Target, a DUF4258 domain-containing protein from Myroides (possibly a single domain of it): MKFKHSWRLYPLLLIFGVFFYFHITGKRKRMEFYERAINEKIIDSNDWQKRTITYYLESGLEINCTPVDHWNINVGDSLVKTENTALFTIYKKNTEGVYFRYGSFDL

Starting nanobody: QVQLAESGGGLVQPGGSLRLSCSASGGSTFISLWGWYRQAPGKQRELVASILIMRNDITNYADSVKGRFTISRDNVEKRVYLEMNNLKPEDTAVYYCNADAGDKDYWGQGTQVTVSS

The predicted pose of the binder on its target:
């Protein structure tokens, strides 16, 4: 162990630790989304990261999307999927307040 | 393939009540969105009531039936109901059950409701 230079490695270890944390939590969130049956409204969204939108569901489940094709999924939309699939269906409310199937997407 | 069968239609006097039922058979077992539509002669088919299956179900009604009609569901038995109270002659139509299983819409054959003296 090189004690003479150990303090210079701390910023790099922090950077790698942050990247590793995001990688692992992202994988776990994707697996939880895949496994669960979902019938929930999207209550919030966050586009803090470039090219990534995070949607928050009523249960606290988070979904990270890279919307290359502008899926047009918004807060207030309802997300429905069966268990053990990445395929989900979005229901939107029209101007009369009636929900309709907007489309199906694969995460 | 999901098949829908409506029942409970008939002839009733103004102010009367009817309860429509619709059952789903075959295909995928989960229905996300149920709807009741109606079509009177010479008119376009219109939405009467819908129920989106959520943690707390989301219901919607046409203005003409609010307070008189109630939609409910039993997803274990794959059924939807329309309780129709205080019926009026303008409610006379063929009533259709609609179900969305996430992939496509399915429609029933329709049941006649006639409100007349």
């Amino acid at each position: 162990m090189k004690f003479k230079h150990s303090w210079r490695l701390y910023p790099l270890l922090l950077i790698f630790g942050v990247f590793f944390y995001f990688h692992i939590t992202g994988k776990r969130k994707r697996m939880e989304f895949y496994e669960r049956a979902i019938n929930e409204k999207i209550i919030d969204s966050n586009d803090w990261q470039k090219r990534t939108i995070t949607y928050y569901l009523e249960s606290g489940l988070e979904i990270n999307c890279t919307p290359v094709d502008h899926w047009n999924i918004n807060v207030g939309d309802s997300l429905v999927k069966t268990e053990n699939t990445a395929l989900f269906t979005i229901y939107k409310k029209n101007t009369e307040g009636v929900y309709f199937r907007y489309g199906s997407f694969d995460l | 393939q999901v098949q829908l069968a409506e029942s409970g239609g008939g002839l009733v006097q103004p102010g009367g009540s009817l309860r429509l039922s619709c059952s789903a058979s075959g295909g995928s077992t989960f229905i996300s969105l149920w709807g009741w539509y109606r079509q009177a002669p010479g008119k376009q088919r219109e939405l009467v009531a819908s129920i989106l299956i959520m943690r707390n179900d989301i219901t919607n009604y046409a203005d003409s039936v609010k307070g008189r009609f109630t939609i409910s569901r039993d997803n274990v038995e794959k059924r939807v109901y329309l309780e129709m109270n205080n019926l009026k002659p303008e409610d006379t139509a063929v009533y259709y059950c609609n179900a969305d299983a996430g992939d496509k819409d399915y429609w029933g054959q329709g049941t006649q409701v006639t409100v007349s003296s």

The site lay mostly on the target's strands, taking in Asn39, Glu40, Ser78, Val80, the aromatic Tyr91 and Tyr99, and the positively charged Arg101. The nanobody met it with all three CDR loops and a little framework. Residues are numbered sequentially along each chain, not by an antibody scheme.

All structures and binding effects here are model predictions, not experimental findings.

## M54L in CDR2

The first mutant, M54L, was predicted to improve binding and became the parent sequence. Met54 had rested against the target's Asn39, Glu40 and Ser78, and leucine stayed against Asn39 and Ser78. Elsewhere, the binder's Ser32 reached target Val80, while its Ile53 lost a backbone hydrogen bond to Asn39. The shorter, less flexible side chain may have let the loops settle more snugly.

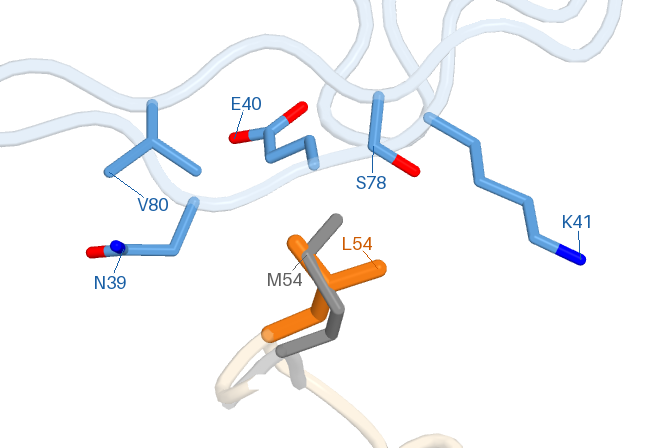
M54L near target Asn39, Glu40 and Ser78, with the old side chain gray, the new one orange and target residues blue. Only one of the repeated predictions is pictured each time, with dashes for its possible hydrogen bonds; the text counts only contacts that most of the models share.

## S32E in CDR1

S32E was predicted to destabilize the complex severely. Serine had sat against the target's Val80 and Tyr91, but with glutamate no reliable binding arrangement emerged. A charge was probably costly to bury against these largely nonpolar side chains.

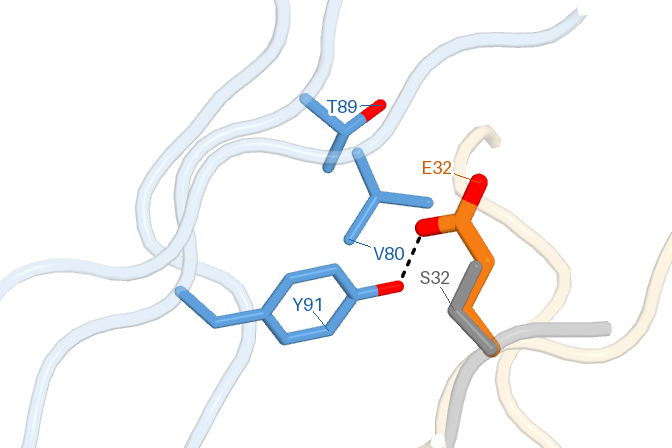
S32E with target Val80, Thr89 and Tyr91.

## I58N in CDR2

With I58N, predicted binding was essentially unchanged, so isoleucine stayed. Both residues leaned on target Tyr99, suggesting that this contact did not need a strongly hydrophobic side chain.

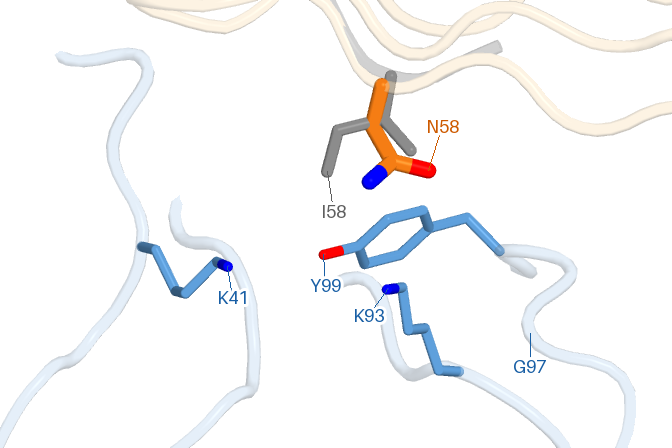
I58N with target Lys41, Gly97 and Tyr99.

## L52V in CDR2

The L52V edit was predicted to impair binding sharply. Leu52 had nestled against the target's Tyr91 and Tyr99, and the mutant could not be placed with confidence. Valine is also hydrophobic, but it is shorter and branches nearer the backbone, so it may have fallen short of the rings.

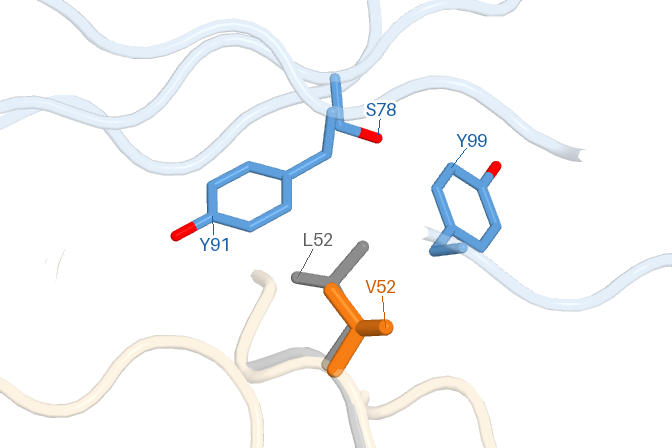
L52V with target Ser78, Tyr91 and Tyr99.

## L33Y in CDR1

A large drop in binding was predicted for L33Y. Leucine had lain against target Tyr91, whereas tyrosine left the docking uncertain. Aromatic rings can pair well, but this one was plausibly too bulky for the space.

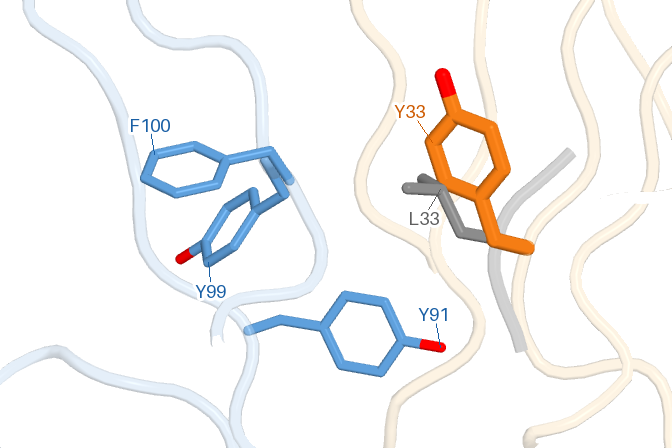
L33Y with target Tyr91, Tyr99 and Phe100.

## S32N in CDR1

S32N was predicted to stabilize the complex and was carried forward alongside Leu54. Asparagine preserved serine's contacts with the target's Val80 and Tyr91 and added a hydrogen bond to Tyr91. Its amide likely supplied a polar partner at the right distance without bringing glutamate's charge.

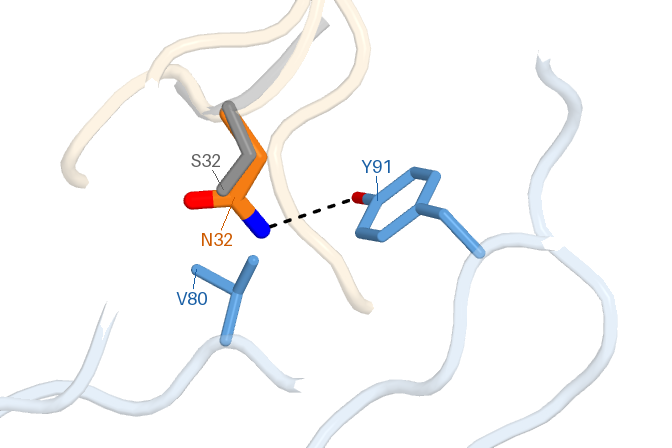
S32N with target Val80 and Tyr91.

## L52W in CDR2

Predicted binding was greatly diminished by L52W. Leucine's fit against target Tyr91 and Tyr99 gave way to no dependable docked structure. Together with the smaller valine, the much larger tryptophan suggested a space closely matched to leucine's size and shape.

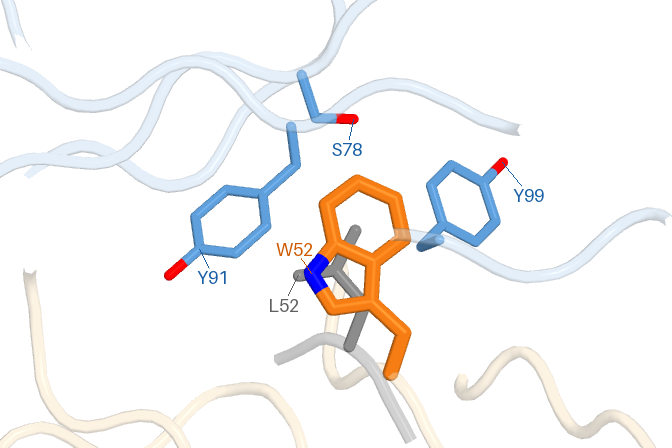
L52W with target Ser78, Tyr91 and Tyr99.

## D100N in CDR3

D100N was predicted to impair binding heavily. Asp100 had touched the target's Tyr91 and Arg101, hydrogen bonding to the tyrosine and forming a salt bridge with the arginine. The mutant had no convincing placement. Because asparagine is nearly the same shape but neutral, the lost charge was the likeliest cause.

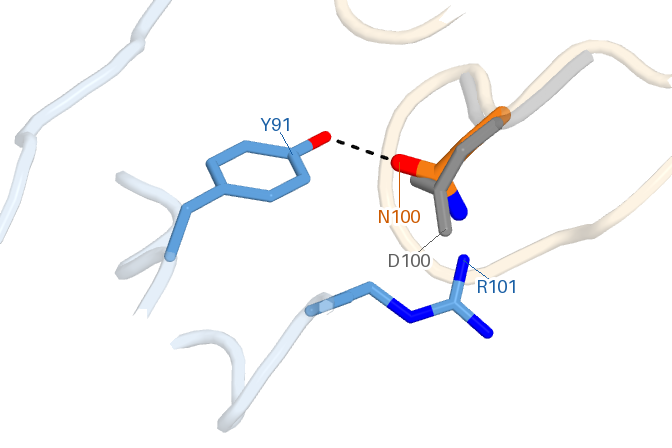
D100N with target Tyr91 and Arg101.

## G102D in CDR3

The G102D mutant was predicted to diminish binding and was set aside. The backbone of Gly102 had hydrogen bonded to target Ser104, while aspartate made no lasting contact. The binder's neighboring Asp103 gained hydrogen bonds to target Arg101 and Ser104, but its Asn32 lost the one to Tyr91. Glycine permits unusual backbone angles, so replacing it may have reshaped the loop and shifted the nanobody.

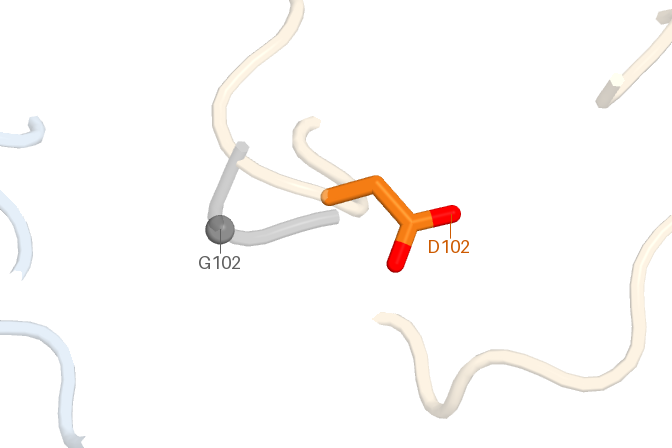
G102D with the old binder laid onto the new pose and no target residue near enough to draw.

## T29F in CDR1

T29F was predicted to destabilize the complex. Neither threonine nor phenylalanine touched the target consistently. The binder's Leu33 gained contact with target Tyr99, while its Asp105 lost a salt bridge to Arg101. That loss may have mattered, though the contacts did not reveal how the edit caused it.

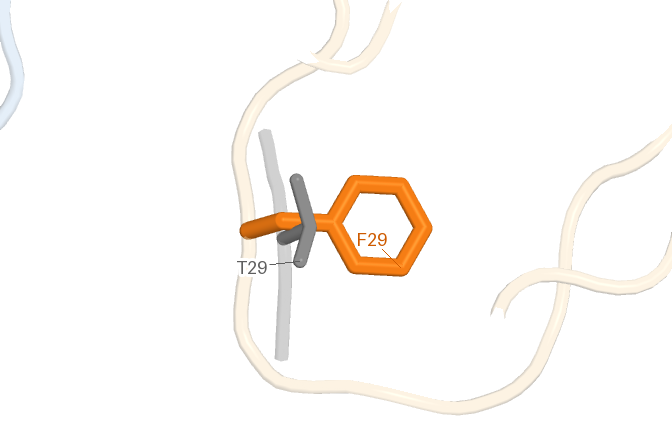
T29F, with no target residue close enough to show.

## I53V in CDR2

I53V made little difference to predicted binding and was not kept. In this comparison both isoleucine and valine only grazed target Asn39, so trimming a methyl group probably removed little from the interface.

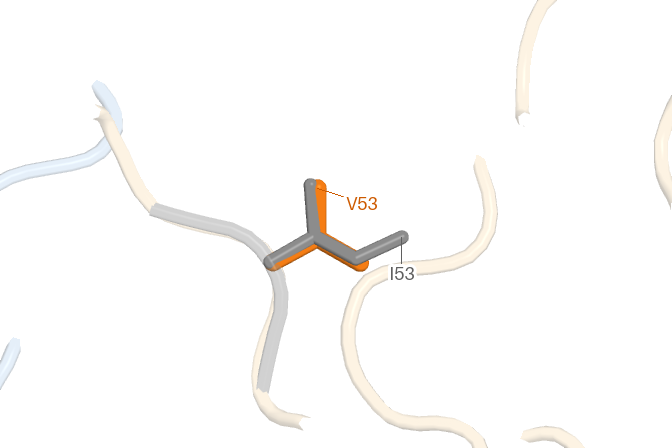
I53V, with no target residue within drawing range.

## R55N in CDR2

Binding was predicted to hold about steady with R55N, and the parent sequence retained arginine. Arg55 had lain against the target's Glu40 and Ser59 and formed a salt bridge with Glu40, but it also sat near the target's positive Arg36. Asparagine kept only the backbone-to-backbone hydrogen bond with Asn39. Losing the attraction and the repulsion together may have roughly balanced out.

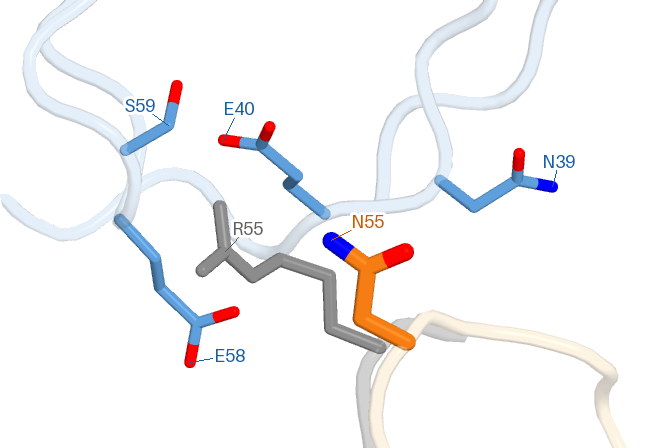
R55N with target Asn39, Glu40, Glu58 and Ser59.

## F30P in CDR1

The F30P edit was predicted to boost binding, and it joined Asn32 and Leu54 in the parent sequence. Phenylalanine had by then only brushed the target's Asn39 and Thr82, whereas proline sat firmly against Thr82. Its compact ring may have fitted better while also stiffening the loop.

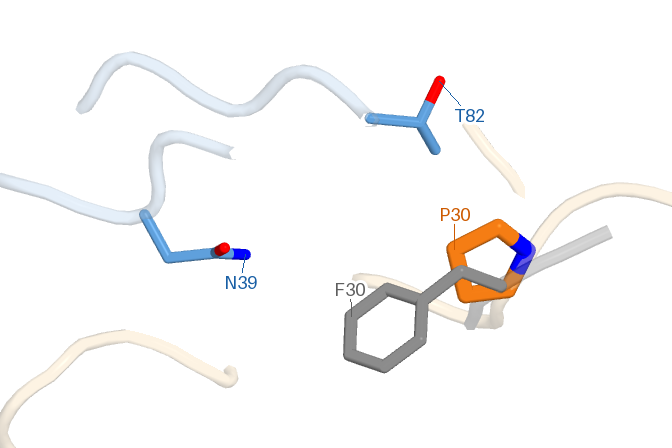
F30P with target Asn39 and Thr82.

## N32F in CDR1

N32F was predicted to impair binding, so asparagine remained. Phenylalanine kept the contacts with target Val80 and Tyr91 and reached Asn39, but could not hydrogen bond to Tyr91. The binder's Leu33 gained target Tyr99, its Asn60 left Val98, and its Ile53 lost the backbone hydrogen bond to Asn39, which had returned in the parent sequence. The extra bulk seemingly displaced neighbors as well as costing a polar contact.

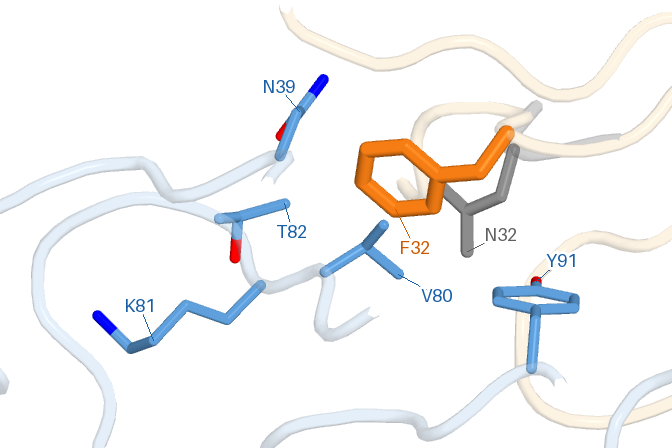
N32F with target Asn39, Val80, Thr82 and Tyr91.

## I53F in CDR2

For I53F, the prediction was a less stable complex. Phenylalanine retained isoleucine's backbone hydrogen bond to target Asn39 and also pressed against that residue, while the binder's Thr29 gained contact with target Thr82. These added contacts did not explain the decline.

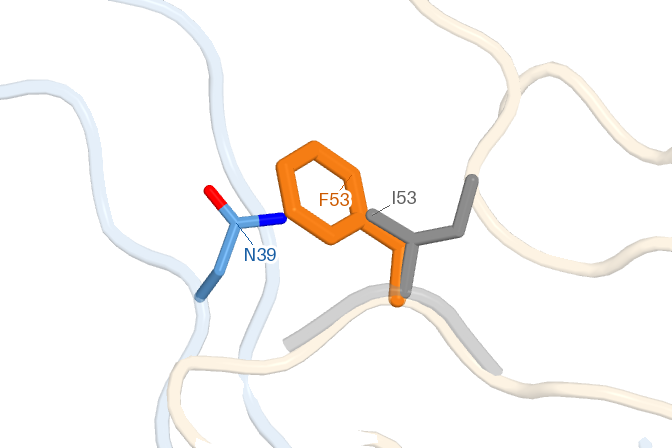
I53F with target Asn39.

## D100F in CDR3

D100F was predicted to diminish binding drastically and was dropped. Phenylalanine could offer neither aspartate's hydrogen bond to target Tyr91 nor its salt bridge to Arg101, and no credible docking was found. As with asparagine, the result pointed to a need for negative charge here.

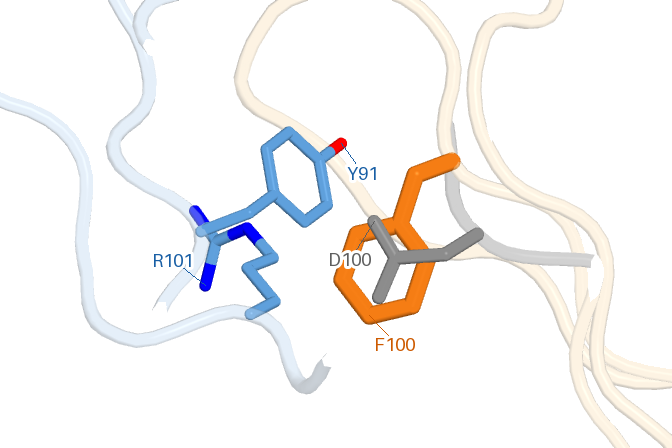
D100F with target Tyr91 and Arg101.

## What the predictions favor

The best design combined M54L, S32N and F30P. It was predicted to bind far better than the starting nanobody, with moderate confidence in the modelled interface.

Final nanobody: QVQLAESGGGLVQPGGSLRLSCSASGGSTPINLWGWYRQAPGKQRELVASILILRNDITNYADSVKGRFTISRDNVEKRVYLEMNNLKPEDTAVYYCNADAGDKDYWGQGTQVTVSS

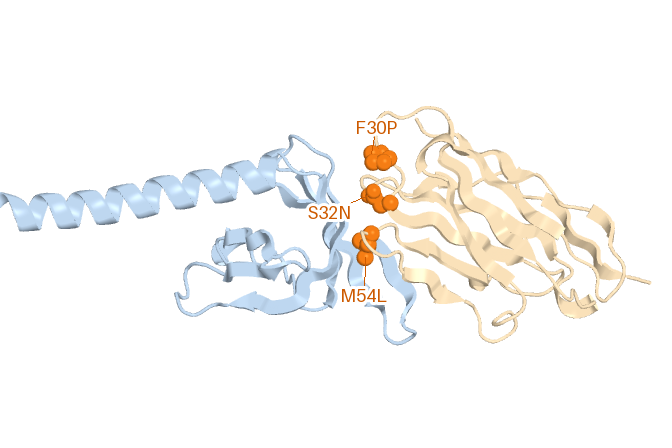
The whole final complex, with the target pale blue, the binder pale orange and side chains that differ from the start as orange spheres.

The predictions favor a binder built around the target's Tyr91. They want leucines at binder positions 33 and 52, the latter also meeting Tyr99, and a small, neutral hydrogen-bonding residue at 32, with asparagine the best tried. Aspartate at 100 ties target Tyr91 to Arg101, which the binder's Asp105 also engages. Around this core, they prefer proline at 30 against target Thr82, leucine at 54 near Asn39 and Ser78, and glycine at 102. Binder positions 55 and 58 tolerated asparagine, and 53 tolerated valine.

The changes to avoid, by these predictions, are removing the charge at binder position 100, placing a negative charge at 32 or 102, and shrinking or enlarging Leu52. New aromatic rings also deserve caution, since they were predicted to impair binding wherever they were tried, at 29, 32, 33, 52, 53 and 100.